A tyrosine on a helix marks the binding site on this target, an AsnC family transcriptional regulator from Micrococcaceae. Beside that helix runs a strand whose backbone is available for hydrogen bonding. All structures and binding outcomes described here are computed estimates, and none has been tested by experiment.

The target sequence: MATSKPTRELDGLDAEILLALVEEPDATTVSLAQRLSVSRNTIQARLQKLNDGVLESFQRRITPRALGYEVTAFMNASIRQGYDKQTMQALSEIPEIMEIFATTGDADLRLTIAATSPEDLYRVNHLILDIPGIVRTSTAVVLREFLGYRTKPLLERIAE

The starting design, a 63-residue minibinder: MKEEKITKEEFFEVMEKLIENLIPFTIDMAKDDNGKNFEATIYVYDPDGKDPLVLDVSVDKND

Predicted complex (target, then binder):
Amino acid sequence: MATSKPTRELDGLDAEILLALVEEPDATTVSLAQRLSVSRNTIQARLQKLNDGVLESFQRRITPRALGYEVTAFMNASIRQGYDKQTMQALSEIPEIMEIFATTGDADLRLTIAATSPEDLYRVNHLILDIPGIVRTSTAVVLREFLGYRTKPLLERIAE
Amino acid sequence: MKEEKITKEEFFEVMEKLIENLIPFTIDMAKDDNGKNFEATIYVYDPDGKDPLVLDVSVDKND
């Protein structure tokens, strides 16, 4: 069986730093340097590189529910003519759209929507469909989250 | 296929009840042929059957 090593951008030290931060998000460069037996300058350089392309922004740590957005929905949207600039710009201006992916399959885009209520979800859907480049949407509301977002198991495979 | 028309307010109430009872559904929306009005349909999946219950949302006058 072939061993799958997922990335050439992270080495063992990068993985150890990340695992330490998963356990102690507030760990200082001094404590990381001591824990991992490397210089503070090495930790600082690695963290700078990790913050540039590996670590996502702090906002990923904020749950929409805490902001009053009790409804999460996944929406598929069909576009009239490709990923035209006007359509994508208009979508980006709607705050309730948390992320947009271009996907394979029957629909062109997959959006993650945060709404305060079913009525608010309808309002957001209406705003999206009002965009001239959007033809139709198909939305599924999240009923339960059985497994939350996580990367720790993947990171542990790299650290092995 | 049995279609049933509901108002926008009934649509919101239906969604709340479906969510509270963990009943799967899909909301499809599209512009009409002229691109000036919206059509909305809720597909509610029957756990014992294969055909969904189809609920058409009435378009309110001048939202």
């Amino acid at each position: 069986m072939a061993t799958s090593k997922p990335t050439r951008e992270l080495d063992g030290l990068d993985a150890e730093i990340l695992l330490a931060l998963v356990e102690e998000p507030d760990a200082t460069t001094v404590s990381l340097a001591q824990r991992l037996s490397v210089s503070r300058n090495t930790i600082q350089a690695r963290l700078q590189k990790l913050n540039d392309g590996v670590l996502e922004s702090f906002q990923r740590r904020i749950t929409p529910r805490a902001l009053g957005y009790e409804v999460t929905a996944f929406m598929n949207a069909s576009i009239r003519q490709g990923y035209d600039k006007q359509t994508m710009q208009a979508l980006s201006e709607i705050p309730e759209i948390m992320e947009i992916f271009a996907t394979t399959g029957d629909a062109d885009l997959r959006l993650t929507i945060a709404a305060t209520s079913p009525e608010d979800l309808y309002r957001v859907n209406h705003l999206i469909l009002d965009i001239p480049g959007i033809v139709r949407t198909s939305t599924a509301v999240v009923l339960r989250e059985f497994l939350g977002y996580r990367t720790k198991p993947l990171l542990e495979r790299i650290a092995e | 296929m049995k279609e049933e028309k509901i108002t926008k307010e009934e649509f919101f109430e239906v969604m709340e009840k479906l969510i509270e009872n963990l009943i799967p559904f899909t909301i499809d929306m599209a512009k009409d042929d002229n691109g000036k009005n919206f059509e909305a349909t809720i597909y509610v999946y029957d756990p014992d059957g294969k055909d969904p219950l189809v609920l058409d949302v009435s378009v309110d006058k001048n939202d």

The binder's first helix lies against target Pro118, Glu119 and the tyrosine, Tyr122, and reaches Val141 and Leu143. Its second strand pairs with the target's backbone at Thr137 and Thr139, while its third strand meets the target helix around Leu129. Below, residues numbered up to 63 belong to the binder, and all higher numbers to the target.

We begin with A30E, on the second strand, where Ala30 rests against target Arg136. The predicted consequence is preserved binding, so the starting design stays. Glu30 lies against the same arginine. Opposite charges might be expected to attract, but no salt bridge appears, which may be why the edit brings no clear gain.

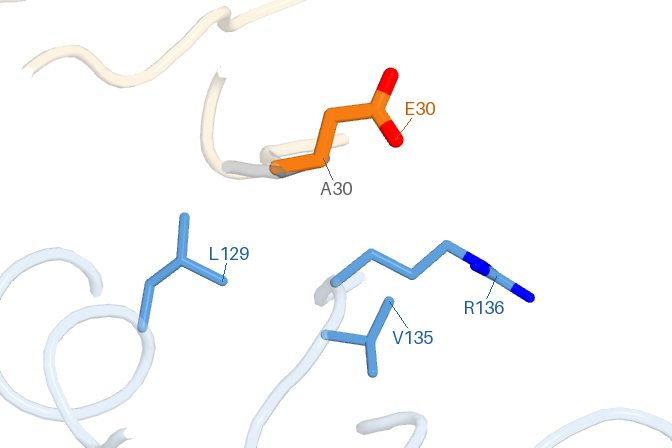
A30E beside target Leu129, Val135 and Arg136, with the old side chain in gray, the new one in orange and target residues in blue. The close-ups each come from a single predicted structure, whose polar contacts are dashed; the text goes by what most predictions agree on, which may be fewer bonds.

The next candidate combines I23A and P24R in the loop after the first helix, where Ile23 and Pro24 only graze target Leu143. If these edits are made, the binder is expected to bind worse, and they are dropped. The candidate cannot be placed on the target with confidence, so its contacts are unknown. Proline restricts the backbone, and losing it may loosen the loop, but the loss of isoleucine could matter as much.

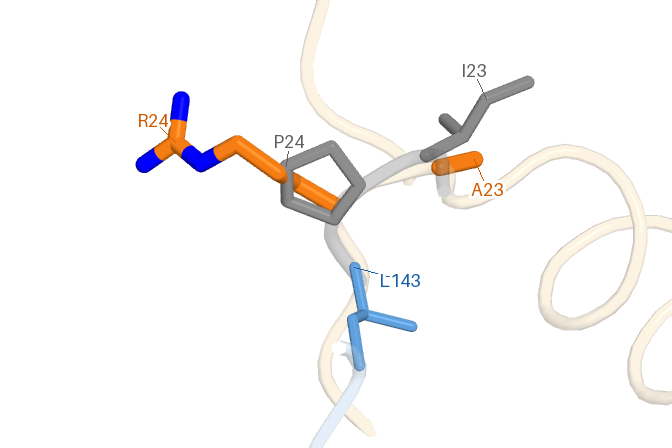
P24R and I23A near target Leu143.

Now consider L22G with T41I. Leu22, in the same loop, leans on target Leu143 and Arg144, while Thr41, on the third strand, has no lasting target contact. The modeled effect on binding is favorable, and this becomes the best design so far. Gly22 just brushes Leu143, and Ile41 makes no steady contact, so the contacts do not explain the gain. Glycine may relax the loop, or isoleucine may stabilize its strand.

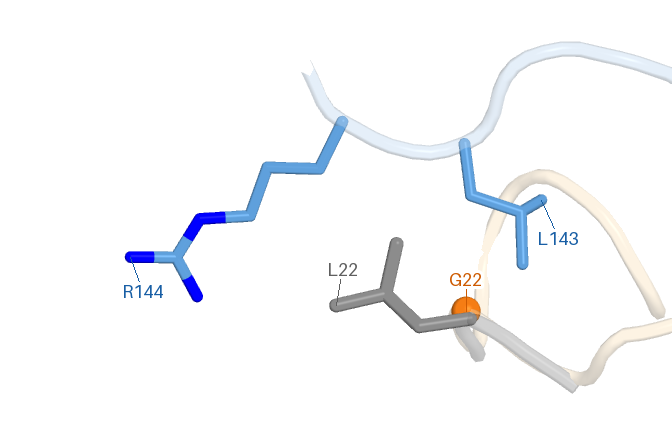
L22G with target Leu143 and Arg144.

I27L, M29I and A30V all fall on the second strand. Ile27 and Met29 form backbone hydrogen bonds with target Thr139 and Thr137, respectively. The Met29 side chain also lies against Tyr122, Asn125 and Leu129, and Ala30 against Arg136. Under these edits, predicted affinity goes down, and none is kept. Both backbone bonds survive, but Ile29 misses Tyr122 and Val30 only skims Val135 and Arg136. Elsewhere, Ile19 gains Leu143 and Phe38 loses Asp130. Branched isoleucine may lack the reach of methionine, though the three edits cannot be separated.

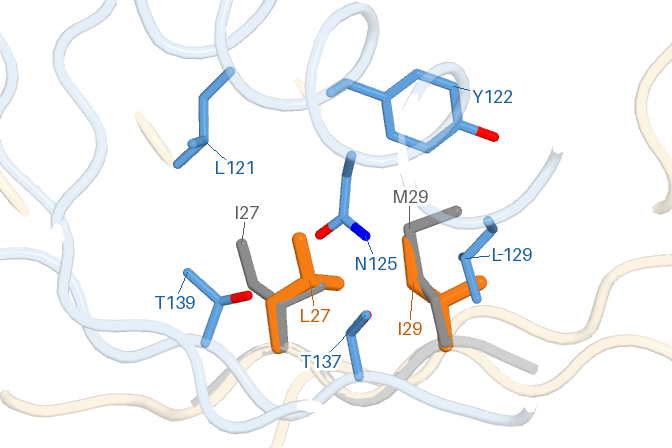
M29I and I27L among target Leu121, Tyr122, Asn125, Leu129, Thr137 and Thr139.

N21R changes Asn21, a first-helix residue with no regular partner on the target. After this edit, the binder is predicted to bind much as before, and Asn21 stays. Arg21 finds no partner either, so the added charge probably has little to act on.

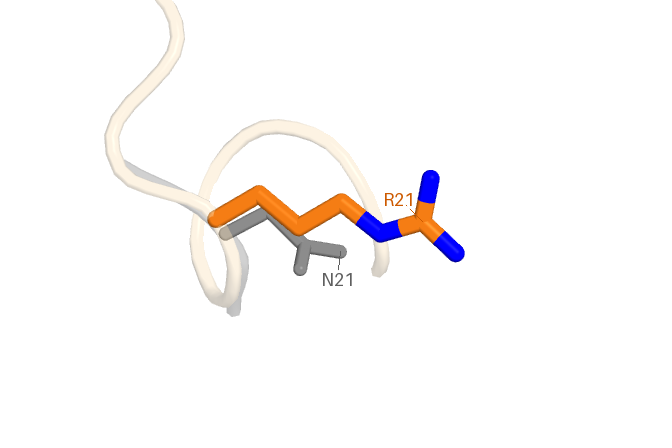
N21R, with no target residue close enough to be drawn.

Take T26S with I27E. Thr26 lightly touches target Ser138 and Thr139, and Ile27 pairs with the Thr139 backbone. The computed consequence is weakened binding, so the pair is set aside. Ser26 grazes only Thr139, Glu27 keeps the backbone bond, and Phe38 loses Asp130. One possible cost is placing a charge on the paired strand, where it may shed water without finding a countercharge. Serine also favors strands less than threonine does.

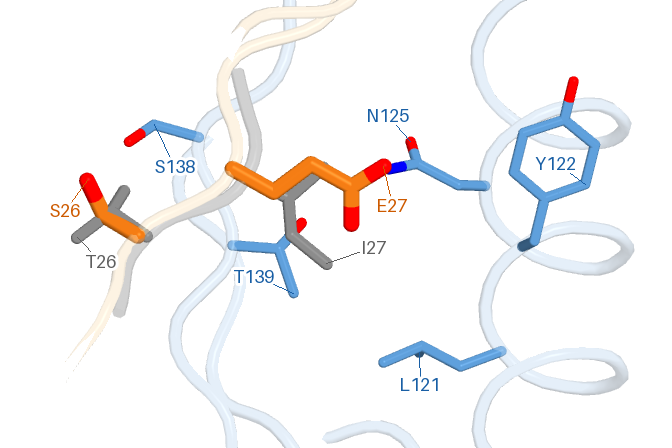
I27E and T26S with target Leu121, Tyr122, Asn125, Ser138 and Thr139.

F38L replaces a third-strand ring that sits against target His126, Leu129 and Asp130. With this edit, the binder is expected to bind better, and Leu38 is carried forward. The leucine itself has no steady target contact, but its neighbors adjust. Met29 gains His126, Asn37 meets Leu129 and hydrogen bonds to Asp130, and Lys31 is no longer close to the like charge of target Arg80. The smaller side chain plausibly lets this region settle against the target helix, a reason to look beyond the edited residue when judging a change.

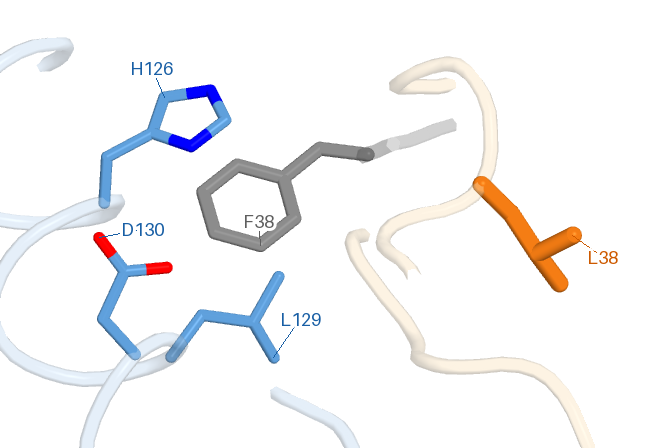
F38L beside target His126, Leu129 and Asp130.

The next candidate carries F11A, A30E and V59P. Phe11, on the first helix, touches target Tyr122, Ala30 touches Arg136, and the loop residue Val59 has no stable contact. The predicted effect is favorable, and all three enter the best design so far. Ala11 gives up Tyr122, which binder Val57 now meets. Glu30 stays on Arg136, and Pro59 remains without a partner. Leu38 gains Leu129, while Asn37 loses Leu129 and Asp130. Since A30E alone is neutral in the starting design, repacking caused by the other edits is a reasonable guess, but no single edit can be credited.

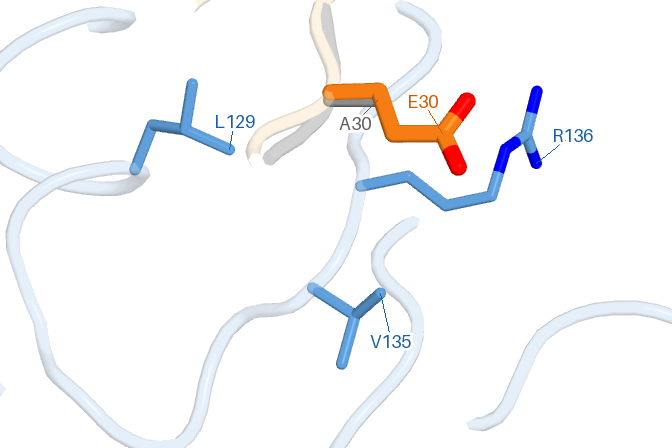
A30E with target Leu129, Val135 and Arg136.

T26G comes with D33A. Thr26 brushes target Ser138, Thr139 and Ala140, and Asp33, in a loop, forms a salt bridge with Arg80. Under this pair, modeled affinity falls, and both edits are discarded. Gly26 only skims Thr139, Ala33 loses the bridge, and Met29 comes away from Leu129. The missing charge pair could account for the result, as could a flexible glycine in a strand that needs to stay extended.

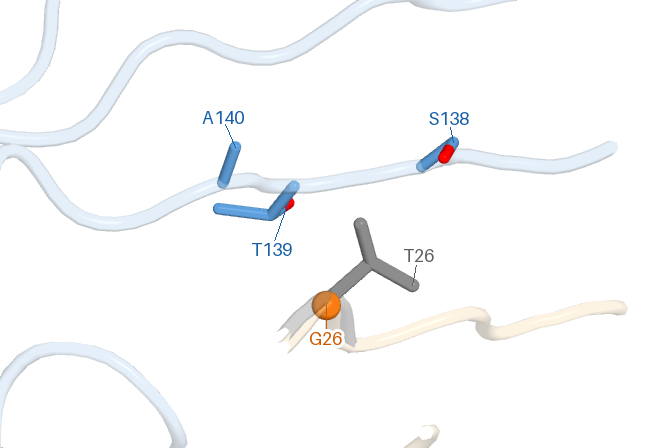
T26G opposite target Ser138, Thr139 and Ala140.

E30W puts a large aromatic ring where Glu30 rests on target Arg136. After the edit, binding is expected to be about the same, and Glu30 remains. Trp30 also rests on Arg136, and binder Ala40 picks up Tyr122. Alanine, glutamate and tryptophan all make the arginine contact, which suggests an open position with room for quite different side chains.

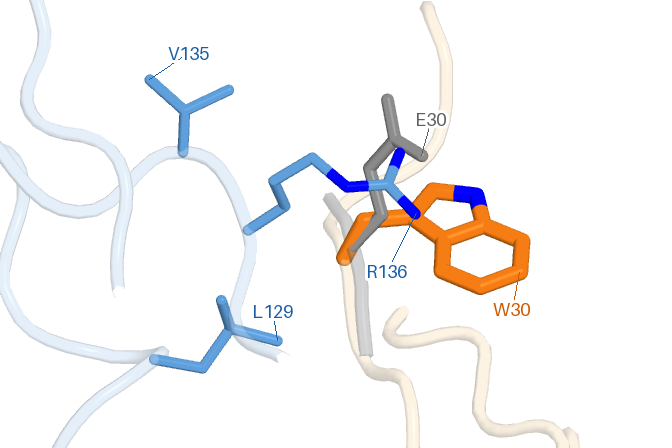
E30W near target Leu129, Val135 and Arg136.

Now take K31P, S58P and N62D. Lys31, on the second strand, hydrogen bonds to the backbone of target Leu129, Ile131 and Ile134, lies against Leu129, and pairs its own backbone with Val135. The loop residues Ser58 and Asn62 have no steady contacts. The predicted consequence is weaker binding, and the candidate is left behind. Pro31 merely grazes Val135, the loop edits add no contacts of their own, and Ala40 replaces Val57 against Tyr122. Proline has neither lysine's amino group nor a backbone NH to donate hydrogen bonds, making it the likeliest cause, although Pro58 could also disturb the fold.

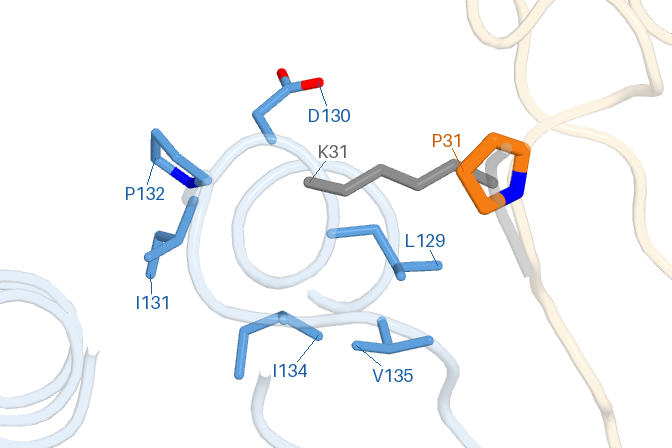
K31P with target Leu129, Asp130, Ile131, Pro132, Ile134 and Val135.

F12R, F25L and D28R span the first helix and second strand. Phe12 contacts target Glu119 and Tyr122, Phe25 covers Val141, and Asp28 touches and hydrogen bonds to Ser138. If all three edits are made, the binder is predicted to bind far worse, so none is retained. Arg12 forms a salt bridge with Glu119 but leaves Tyr122. Leu25 still meets Val141, while Arg28 loses the hydrogen bond and only brushes Thr137 and Ser138. Val57 also leaves Tyr122, Ile19 gains Pro118, and Asn37 takes over Leu129 from Leu38 and bonds to Asp130. The new polar contacts apparently cannot repay the lost packing and the lost bond to Ser138.

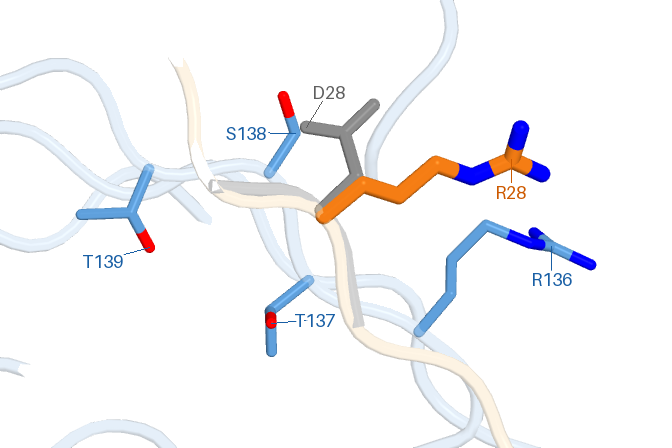
D28R across from target Arg136, Thr137, Ser138 and Thr139.

Another candidate pairs F12I with D32Y. Phe12 lies against target Glu119 and Tyr122, and Asp32, on the second strand, has a glancing contact with Arg80. The computed effect is favorable, making this the best design so far. Ile12 keeps Glu119, Tyr32 has no steady partner, and Ile19 gains Pro118. Neither Ile12 nor Val57 touches Tyr122, so losing those contacts is unlikely to explain the previous result by itself. A smaller hydrophobic residue may seat the helix better, or tyrosine may support the strand better than aspartate.

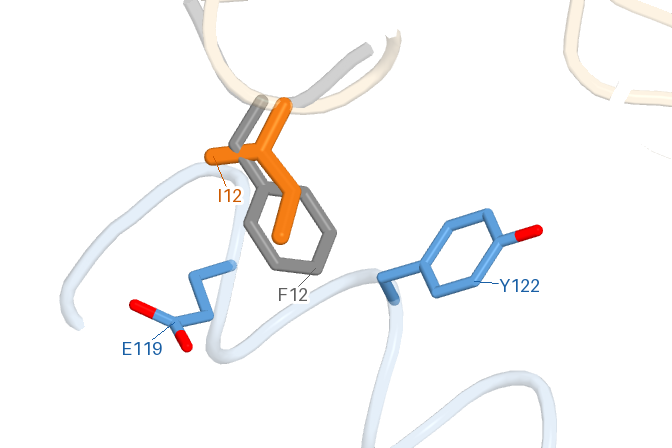
F12I beside target Glu119 and Tyr122.

K31P is next combined with D63N. Lys31 holds its hydrogen bonds to target Leu129, Ile131, Ile134 and Val135, while the terminal Asp63 has no lasting contact. Under these edits, predicted affinity drops, and neither is adopted. Pro31 rests on Leu129 without any of those bonds, and Asn63 finds no partner. Ile27 gains packing against Tyr122 and Thr139, and Met29 loses His126. Packing seems a poor substitute for the lysine's hydrogen bonds.

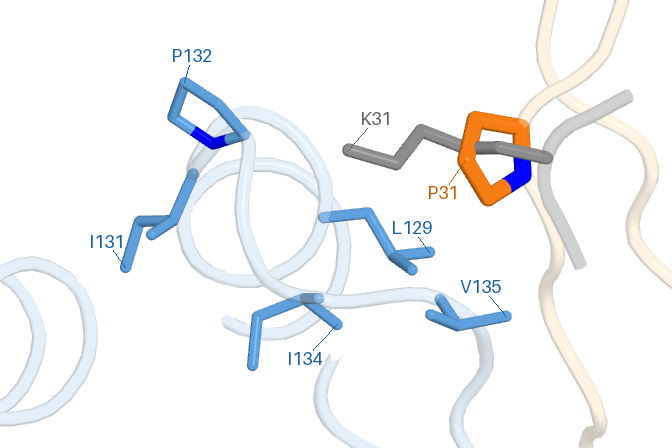
K31P near target Leu129, Ile131, Pro132, Ile134 and Val135.

Y32A and D63N alter Tyr32 and Asp63, neither of which steadily touches the target. After these edits, the binder is expected to bind more loosely, and both old residues stay. The replacements make no steady contacts either, though Ile27 gains Tyr122 and His126 passes from Met29 to Leu38. The contacts offer no clear explanation. Tyr32 may support the binder's own sheet, or the charge of Asp63 may matter.

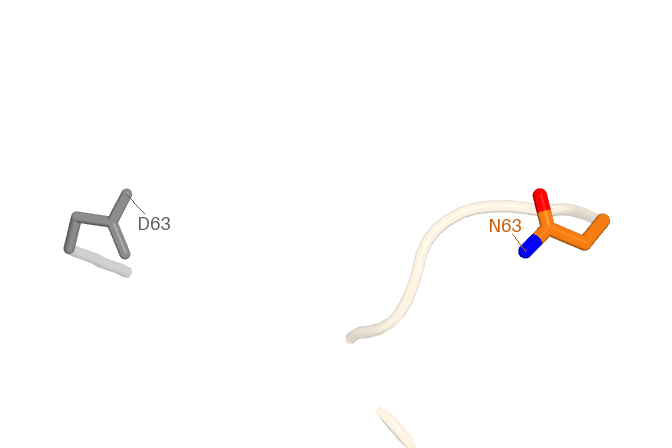
D63N, with the old binder laid onto the new pose and no target residue near enough to be drawn.

E9N changes Glu9, on the first helix and without a regular target contact. The modeled consequence is preserved binding, and Glu9 is kept. Asn9 is similarly unengaged, so this position probably contributes little to the interface.

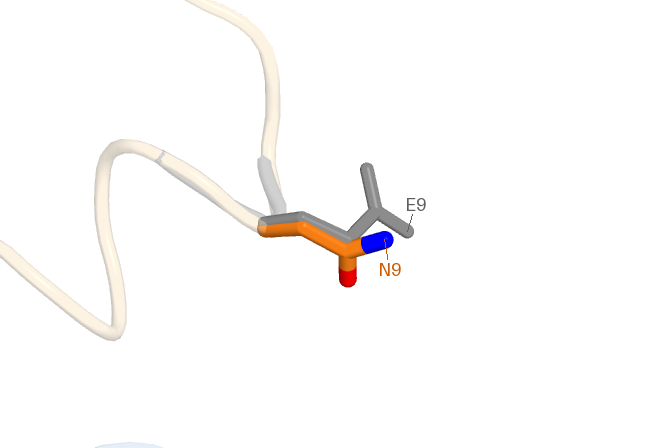
E9N, with no target residue within drawing range.

Consider K31P together with E39D and D63N. Lys31 bonds to the target backbone at Leu129, Ile131, Ile134 and Val135, whereas Glu39, on the third strand, and Asp63 lack steady contacts. With these edits, the binder is predicted to bind worse, and the best design so far stands. Pro31 only skims Leu129, Ile134 and Val135, and Asp39 and Asn63 have no partners. Ile19 loses Pro118, and Met29 loses His126. K31P is never tested alone, but every candidate carrying it loses the same hydrogen bonds and fares worse, which points to the lysine.

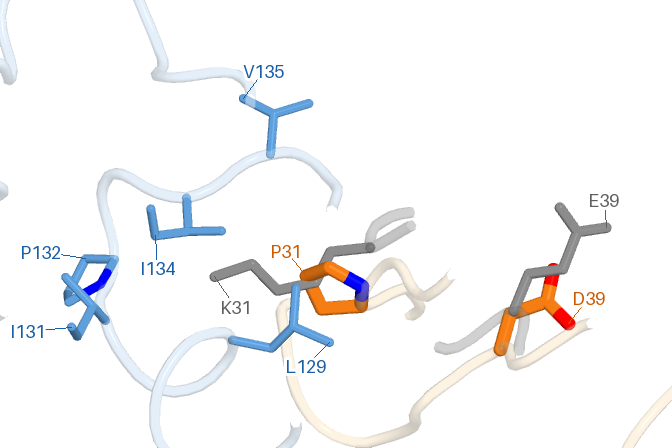
K31P and E39D with target Leu129, Ile131, Pro132, Ile134 and Val135.

The best design overall carries F11A, F12I, L22G, A30E, D32Y, F38L, T41I and V59P. It is predicted to bind far better than the starting design, and its interface is modeled with confidence.

Its sequence: MKEEKITKEEAIEVMEKLIENGIPFTIDMEKYDNGKNLEAIIYVYDPDGKDPLVLDVSPDKND

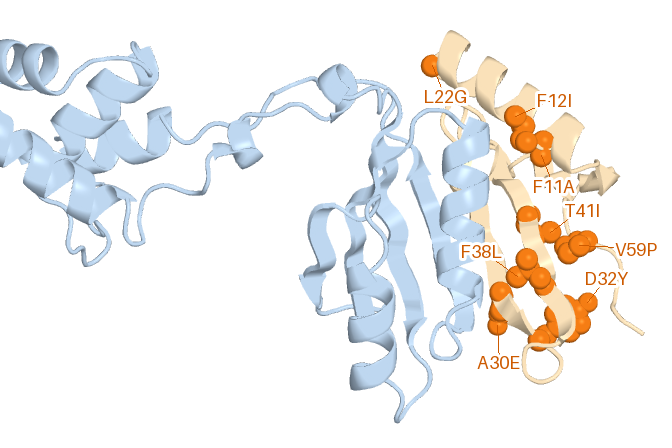
The whole final complex, with the target in pale blue, the binder in pale orange and the side chains that differ from the start as orange spheres.

For this target, the predictions favor a binder strand whose positions 27, 29 and 31 pair with the backbone of target Thr139, Thr137 and Val135. Along it, they favor an uncharged Ile27, a short hydrogen-bonding Asp28 for Ser138, and a long, flexible Met29 that reaches Tyr122, Asn125, His126 and Leu129. Lys31 supplies hydrogen bonds to the backbone of Leu129, Ile131 and Ile134, while position 30 accepts varied side chains against Arg136.

Around that strand, the favored contacts are mostly packing: binder Lys8 on Tyr122, Ile12 on Glu119, Met15, Glu16 and Ile19 on Pro118, Ile19 and Phe25 on Val141, and Pro24 on Leu143. At position 38, near Leu129, leucine is preferred to the bulkier phenylalanine. The warnings come from combined edits and are therefore less certain. The predictions argue most consistently against proline at 31, and also against glycine at 26, glutamate at 27, arginine at 28, isoleucine at 29, and trimming Tyr32 or Asp33 to alanine.